A tyrosine sits beside a pair of serines in the binding site of this bacterial HPt domain-containing protein, sharing the surface with two leucines and several charged side chains. Against this target we follow variants of a 94-residue minibinder. Every structure and binding outcome here is computed, and none has been measured.

The target sequence: MTQSGYTVTVAKDLADLIPSFMSNRRKELETLRTALAASDFEELRRLGHRMKGAGSSYGFDLVSTIGKTIEDAAKASDAATIGSNLDTYEDYLAKVEIVYE

The starting binder: SSEEEIEEIHRKIWEFIESLPEEEREEVLRRLSKVDFKNPGIFDKLKGEKREKMLRVLRRYYELLKKLYEKGIDPQEIYDVFDLLVEETKRALQ

Predicted starting complex, target first:
Amino acid sequence: MTQSGYTVTVAKDLADLIPSFMSNRRKELETLRTALAASDFEELRRLGHRMKGAGSSYGFDLVSTIGKTIEDAAKASDAATIGSNLDTYEDYLAKVEIVYE
Amino acid sequence: SSEEEIEEIHRKIWEFIESLPEEEREEVLRRLSKVDFKNPGIFDKLKGEKREKMLRVLRRYYELLKKLYEKGIDPQEIYDVFDLLVEETKRALQ
């Protein structure tokens, strides 16, 4: 039972938006990896801030938490923390299960 | 009544659009041009379950648009909501 934190409950009325939301998250991950490879910490800060907002708007708490962590780590030029959080994000996007209510 | 409620939420969505910066507003209006959404009577012929479903969609999407805008995220997130609103409107009016 190692995956209990990877379940998100979403209102049924939003179900049709979830494919676009998830697609945007995967594009966001690629953009974050590119920015990290370039050591572009200002871009990483901006992307983390936006990621935090998107996560909280849709109720994807882990997306919001990772975005906050990346934002703070970017302010400190902490590439290692950003890198480990991008690995977690990738794993999350691959495994998250969405329950509609 | 559900007629008053759908007109109210339709008006709120128009107010939201008018509050956008010009470039974002123009892009939303371009997407909305696929349906006659500016017509306040666009949903007048919807009855019963179709009308109630459309009312729920409009309320939910408006709530999401407000959250997205308040948090200052990428405008593409807002455009995606309007694209789906267009598709829901077309589906409802078929």
């Amino acid at each position: 039972m190692t995956q209990s934190g990877y379940t998100v409950t979403v209102a049924k009325d939003l179900a049709d938006l979830i494919p676009s939301f998830m697609s945007n998250r995967r594009k966001e991950l690629e953009t974050l990896r590119t920015a990290l490879a370039a050591s572009d910490f200002e871009e990483l800060r901006r992307l983390g801030h936006r990621m935090k907002g998107a996560g909280s708007s849709y109720g994807f708490d882990l997306v919001s938490t990772i975005g906050k962590t990346i934002e703070d780590a970017a302010k400190a030029s902490d590439a290692a923390t950003i890198g480990s959080n991008l690995d977690t994000y990738e794993d999350y996007l691959a495994k998250v299960e969405i329950v509609y209510e | 009544s559900s007629e008053e409620e759908i007109e109210e939420i339709h008006r709120k969505i128009w107010e939201f659009i008018e509050s956008l910066p010009e470039e974002e507003r123009e892009e939303v209006l371009r997407r909305l041009s696929k349906v006659d959404f500016k017509n306040p009577g666009i949903f007048d012929k919807l009855k019963g379950e179709k009308r109630e479903k459309m009312l729920r969609v409009l309320r939910r999407y408006y709530e999401l648009l407000k959250k997205l805008y308040e948090k200052g995220i990428d405008p593409q997130e807002i455009y995606d909501v309007f694209d789906l609103l267009v598709e829901e409107t077309k589906r409802a009016l078929q």

The binder meets the target with its third and fourth helices and the loop between them. Each design makes changes to the best binder so far, called the baseline, and is compared with it. Changes carry forward only when a design becomes the baseline.

## Design 1: Helix 3 and the loop

Binder L64 rests against target S57 and Y58, while G72 grazes target R50 and D74 forms a salt bridge with it. What does L64N + G72D + D74Y do?

The result is expected to be a much weaker binder. It has no reliable bound structure, but losing both a hydrophobic contact and a charge pair is a plausible cause.

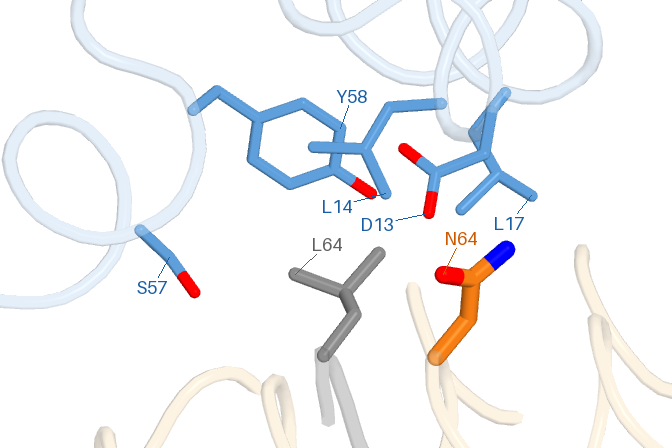
L64N, with the old side chain in gray, the new one in orange, and target D13, L14, L17, S57 and Y58 in blue. In every panel, a dashed line is a polar contact in that particular model; the text counts only contacts that most of the models share.

## Design 2: Two histidines

How does R56H + E77H fare, when R56 only brushes target D13, but E77 hydrogen-bonds to target N24 and pairs with target R25?

Weaker binding is predicted, with no dependable pose. Histidine is mostly neutral, so it probably cannot replace the acid facing that arginine.

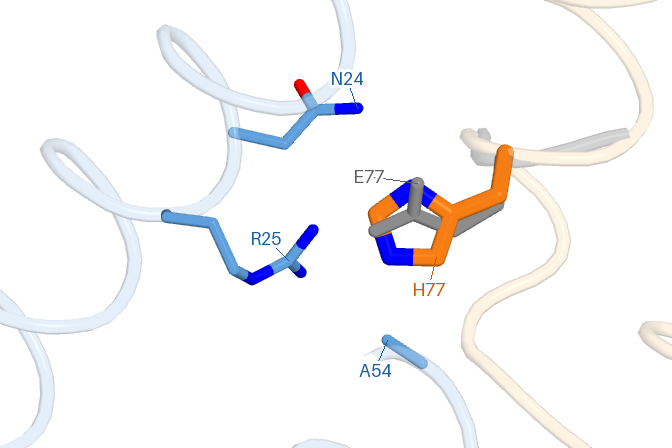
E77H laid onto the baseline's pose, with target N24, R25 and A54.

## Design 3: An aromatic at 64

Binder K71 touches target G53 and hydrogen-bonds to target S56. What if L64F + K71N + E77M replaces it, along with the leucine on target Y58 and the acid at target R25?

This design is expected to bind more weakly, and its placement is uncertain. Methionine cannot form a salt bridge and phenylalanine may crowd the site, though the three effects cannot be separated.

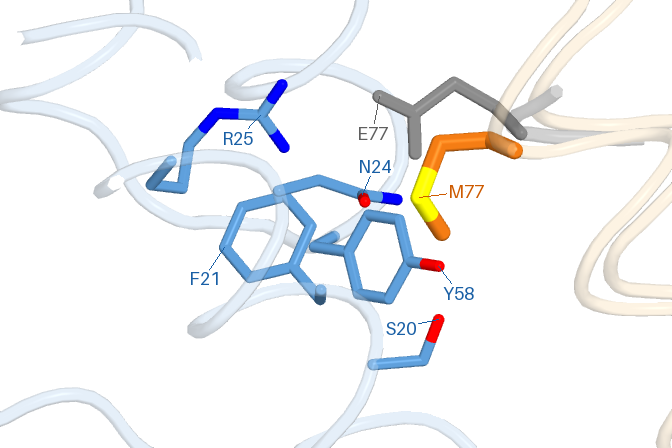
E77M with target S20, F21, N24, R25 and Y58.

## Design 4: Two asparagines

R56N + L64N alters a marginal contact with target D13 and the packing against target S57 and Y58. Can small amides fill these roles?

The prediction is a much weaker binder with no settled pose. Both designs containing L64N fall sharply, suggesting that the target tyrosine prefers a nonpolar neighbor.

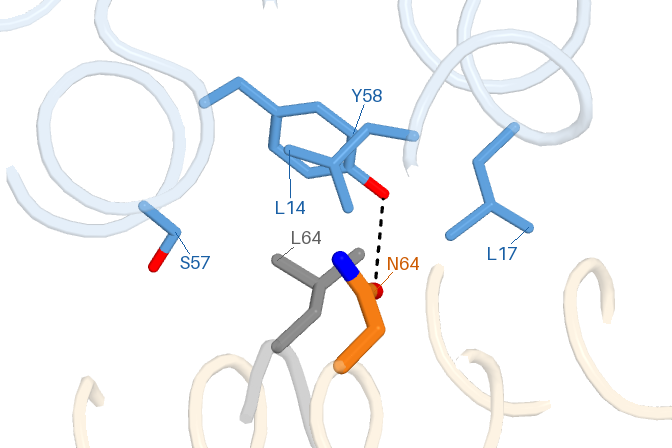
L64N with target L14, L17, S57 and Y58.

## Design 5: A shift in charge

What happens when L64K + D74A puts a charge in place of the leucine on target S57 and Y58, and trims the acid paired with target R50?

Binding is expected to be much weaker. No trustworthy structure emerges, but partly burying a lysine is usually costly, and alanine offers the arginine no countercharge.

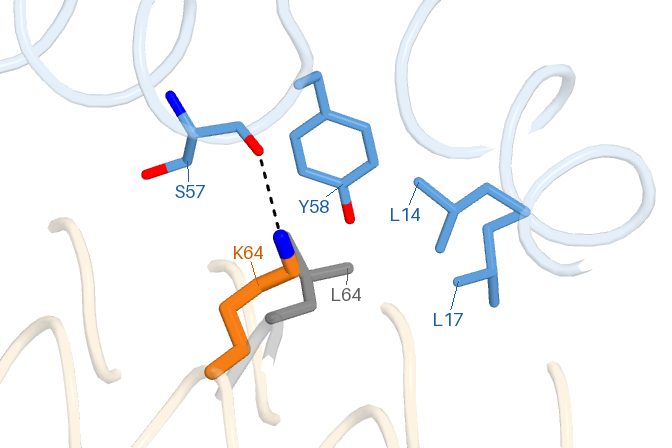
L64K with target L14, L17, S57 and Y58.

## Design 6: A ring and an acid

Binder Y61 lies against target L14 and L17, and E88 sits near target D16, another negative charge. Where does Y61A + E88Q lead?

It gives what is expected to be a much stronger binder, and both changes enter the baseline. Q88 hydrogen-bonds to target D16, while A61 scarcely reaches target L14. Binder V57 and R60 gain contacts with target D13 and A11, respectively. Replacing repulsion with a hydrogen bond is the likeliest benefit, although neither change is tested alone.

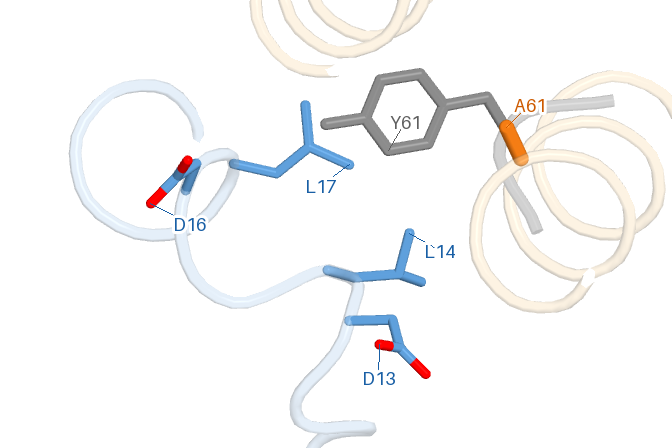
Y61A with target D13, L14, D16 and L17.

## Design 7: Three charged positions

K71 hydrogen-bonds to target S56, while E77 and R91 form salt bridges with target R25 and D16. What is the effect of K71P + E77S + R91I?

Predicted binding is far weaker, and the pose is unresolved. Neither salt bridge can survive these changes, and proline may also distort the end of helix 3.

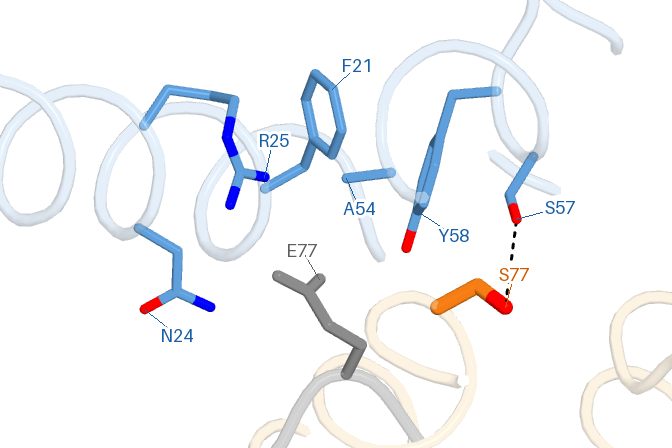
E77S with target F21, N24, R25, A54, S57 and Y58.

## Design 8: Along helix 4

I78 makes no lasting contact with the target, whereas V81 leans on target L17. Does I78Q + V81I make a difference?

It does: this is expected to be a much weaker binder. Yet I81 still meets target L17, Q78 remains unengaged, and binder L68 gains contact with target Y58. The contacts do not explain the drop.

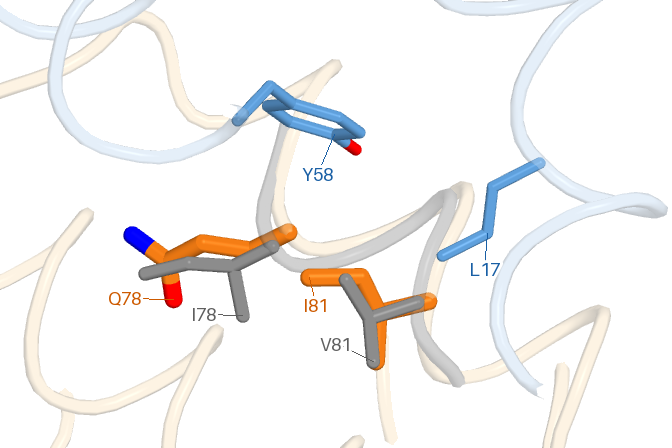
V81I and I78Q with target L17 and Y58.

## Design 9: Two acids and a lysine

Binder G41 has no steady target partner, E77 engages target N24 and R25, and L84 covers target D16 and L17. How does G41E + E77D + L84K compare?

Much weaker binding is expected. Without a reliable pose, the cause could lie in the altered glycine loop, either interface change, or their combination.

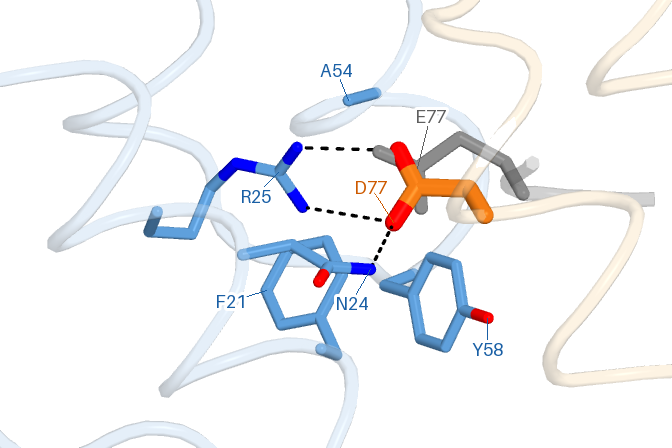
E77D with target F21, N24, R25, A54 and Y58.

## Design 10: Leucine and histidine

What comes of K67L + Q88H, which replaces a lysine resting on target S57 and the glutamine bonded to target D16?

The design is predicted to be a much weaker binder, with uncertain geometry. Histidine may miss glutamine's hydrogen bond, and branched leucine may fit the serine less well than flexible lysine.

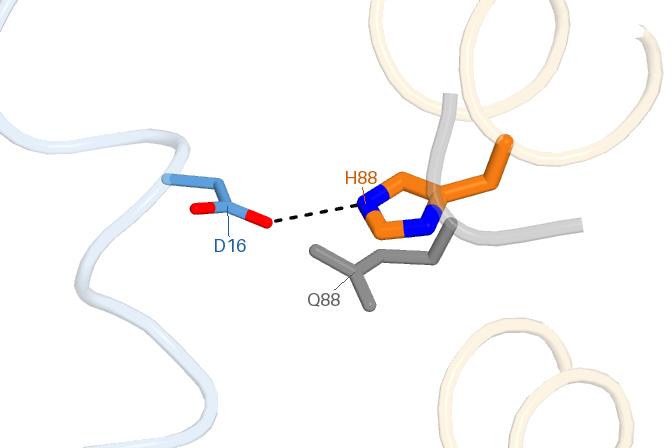
Q88H with target D16.

## Design 11: Tyrosine and an isomer

In the current baseline, R56 forms a salt bridge with target D13, and I73 sits against target G53. What does R56Y + I73L bring?

Expected binding falls steeply, and no clear pose is found. Tyrosine gives up the charge pair, while leucine's shape may be awkward so near the target backbone.

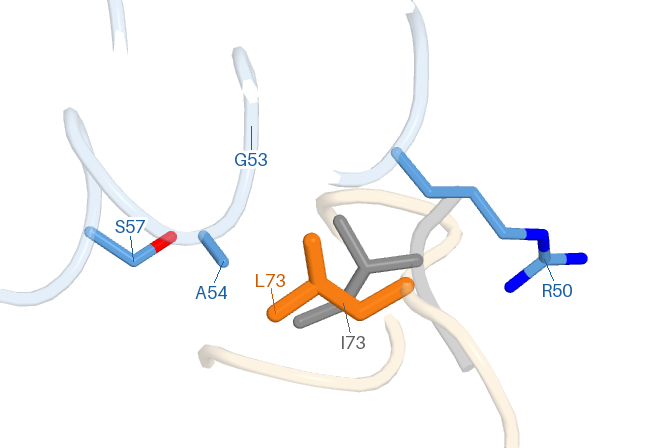
I73L with target R50, G53, A54 and S57.

## Design 12: From acid to amide

Binder H10, in helix 1, has no stable target contact, while D80 touches target S20 and hydrogen-bonds to target N24. How does H10Y + D80N turn out?

A much weaker binder is expected. N80 only skims target L17, S20 and N24, although binder E77 gains a hydrogen bond to target Y58. The lost bond at position 80 may be responsible, but Y10, still without a target partner, could affect the fold.

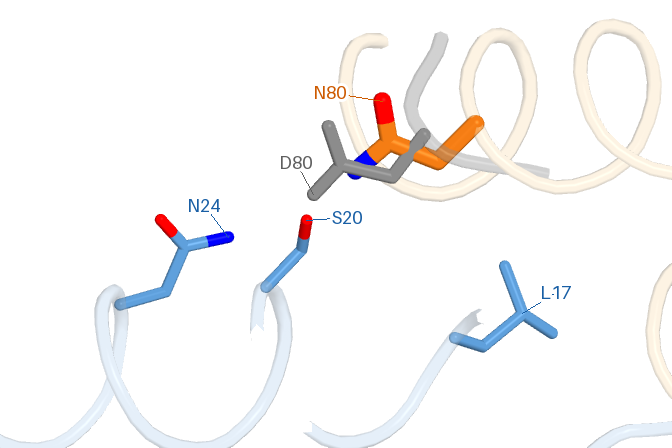
D80N with target L17, S20 and N24.

## Design 13: One smaller, one larger

L64A + K71R shrinks the side chain on target S57 and Y58 and enlarges the one at target G53 and S56. Which way does binding move?

It is predicted to become much weaker. The new contacts are uncertain, but arginine preserves the charge, making the loss of leucine's bulk the more likely cause.

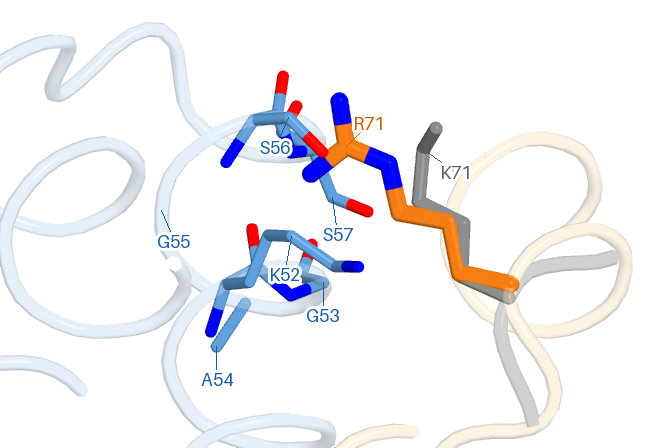
K71R laid onto the baseline's pose, with target K52 through S57.

## Design 14: Two sites on helix 3

V57 contacts target D13, and K67 contacts target S57. What follows from V57Y + K67L?

This pair is expected to make a much weaker binder, with no convincing pose. K67L has now appeared in two large losses, which casts suspicion on it, though the bulky tyrosine could also interfere.

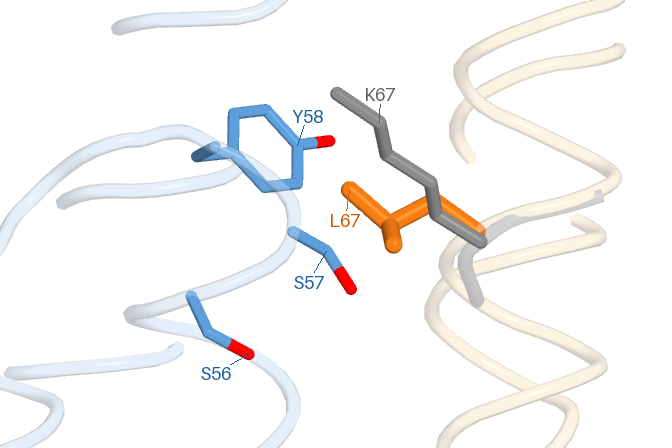
K67L laid onto the baseline's pose, with target S56, S57 and Y58.

## Design 15: Alanine and lysine

I73 lies on target G53, and L84 on target D16 and L17. What if I73A + L84K replaces both hydrophobic side chains?

The design is expected to be a stronger binder and becomes the baseline. A73 settles against target A54, and K84 keeps leucine's partners. Binder K67 gains a backbone hydrogen bond to target S57, while L68 and K71 add packing against target Y58 and S56. Meanwhile, binder R56 and V57 lose their interactions with target D13, and R60 leaves target A11.

A smaller loop residue may let helix 3 seat differently, and lysine brings positive charge near an acid. L84K also featured in design 9, so it does not guarantee a gain.

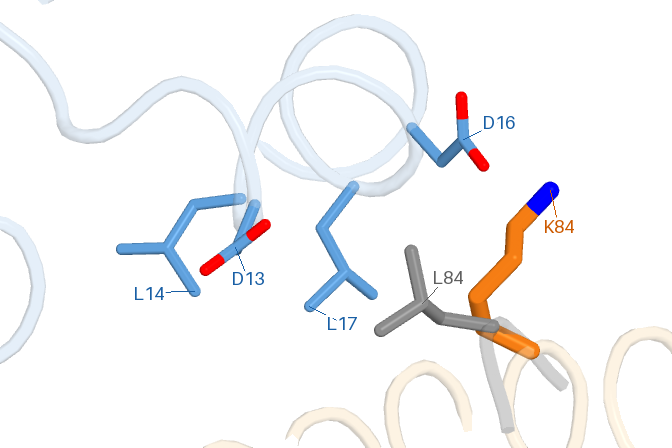
L84K with target D13, L14, D16 and L17.

## Design 16: Asparagine and valine

K67 now meets target S57 through packing and a backbone hydrogen bond, and A73 touches target A54. How does K67N + A73V do?

It is expected to bind more weakly. N67 hydrogen-bonds to target S57 and V73 reaches target G53 and A54, but binder L68 loses target Y58 and E77 loses target A54. Valine's extra bulk may nudge its neighbors away.

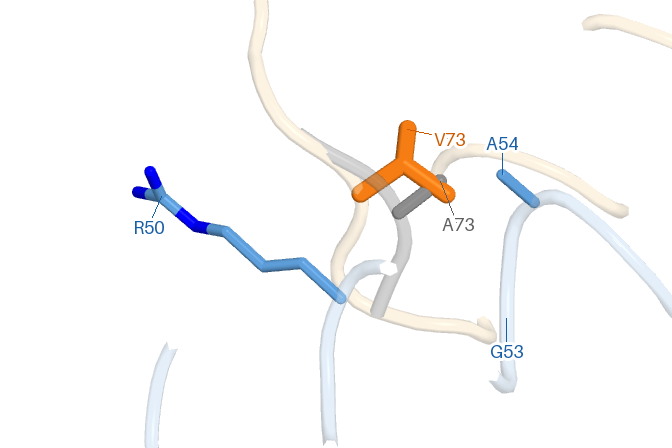
A73V with target R50, G53 and A54.

## Design 17: A ring and two shorter chains

A61 now lacks a steady contact, K71 rests on target G53 and S56, and E77 meets target N24, R25 and A54. What about A61Y + K71N + E77D?

A stronger binder is predicted, and all three changes join the baseline. Y61 again covers target L14 and L17, N71 touches target G53 and hydrogen-bonds to target S57, and D77 keeps the hydrogen bond and salt bridge.

Added packing and the new bond plausibly help. K71N and E77D each appeared in designs predicted to be weaker, so context seems to matter. Tyrosine's return also points toward E88Q as the useful part of design 6.

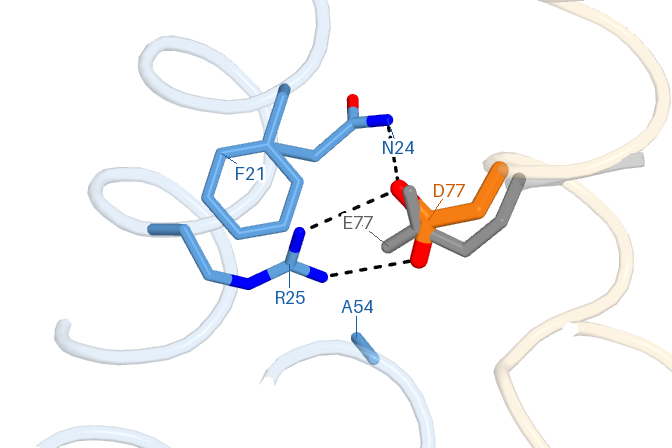
E77D with target F21, N24, R25 and A54.

## Design 18: Two aspartates

D74 pairs with target R50, while D77 bonds to target N24 and R25. What does D74K + D77S do without those acids?

It is expected to be a weaker binder. K74 still touches target R50, but S77 has no steady partner. Binder G72 and A73 gain backbone hydrogen bonds to target R50, and R60 reaches target L14, apparently too little to offset the lost salt bridges.

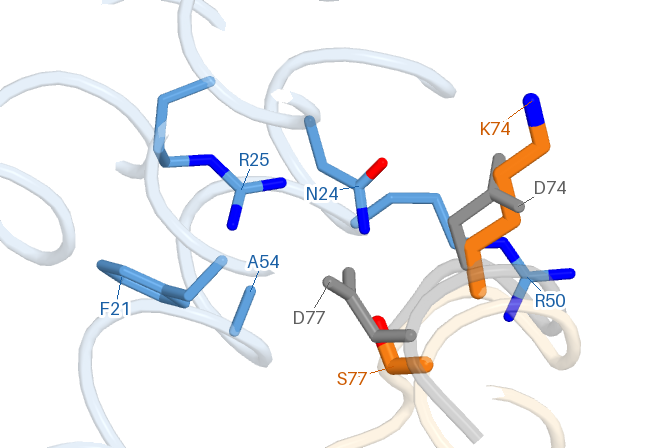
D77S and D74K with target F21, N24, R25, R50 and A54.

## What this target wants

Design 17 is the best overall and is expected to be a much stronger binder than the start, from which it differs by K71N + I73A + E77D + L84K + E88Q.

Its sequence: SSEEEIEEIHRKIWEFIESLPEEEREEVLRRLSKVDFKNPGIFDKLKGEKREKMLRVLRRYYELLKKLYENGADPQDIYDVFDKLVEQTKRALQ

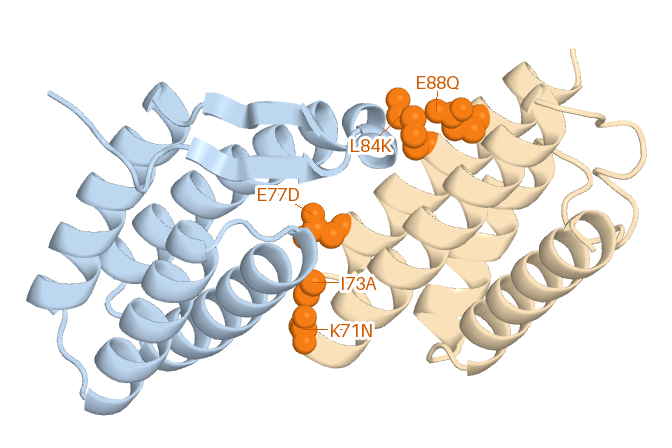
The final complex, with the target in pale blue, the binder in pale orange, and side chains that differ from the start as orange spheres.

The predictions favor a hydrophobic center: binder L64 and L68 against target S57 and Y58, Y61 over target L14 and L17, and V81 on target L17. Nearby, they favor a small alanine at binder position 73, with K67 and N71 hydrogen-bonding to target S57.

Around that center, they favor complementary polar groups. Binder D74 and D77 supply acids for target R50 and R25, and D80 bonds to target N24. Binder R60 pairs with target D13, while positive K84 and R91 and neutral Q88 surround target D16.

Because changes always come in groups, advice on any single position is an inference. Still, the predictions argue against replacing L64 or K67, removing the acids at 74, 77 or 80, or placing a negative charge beside target D16.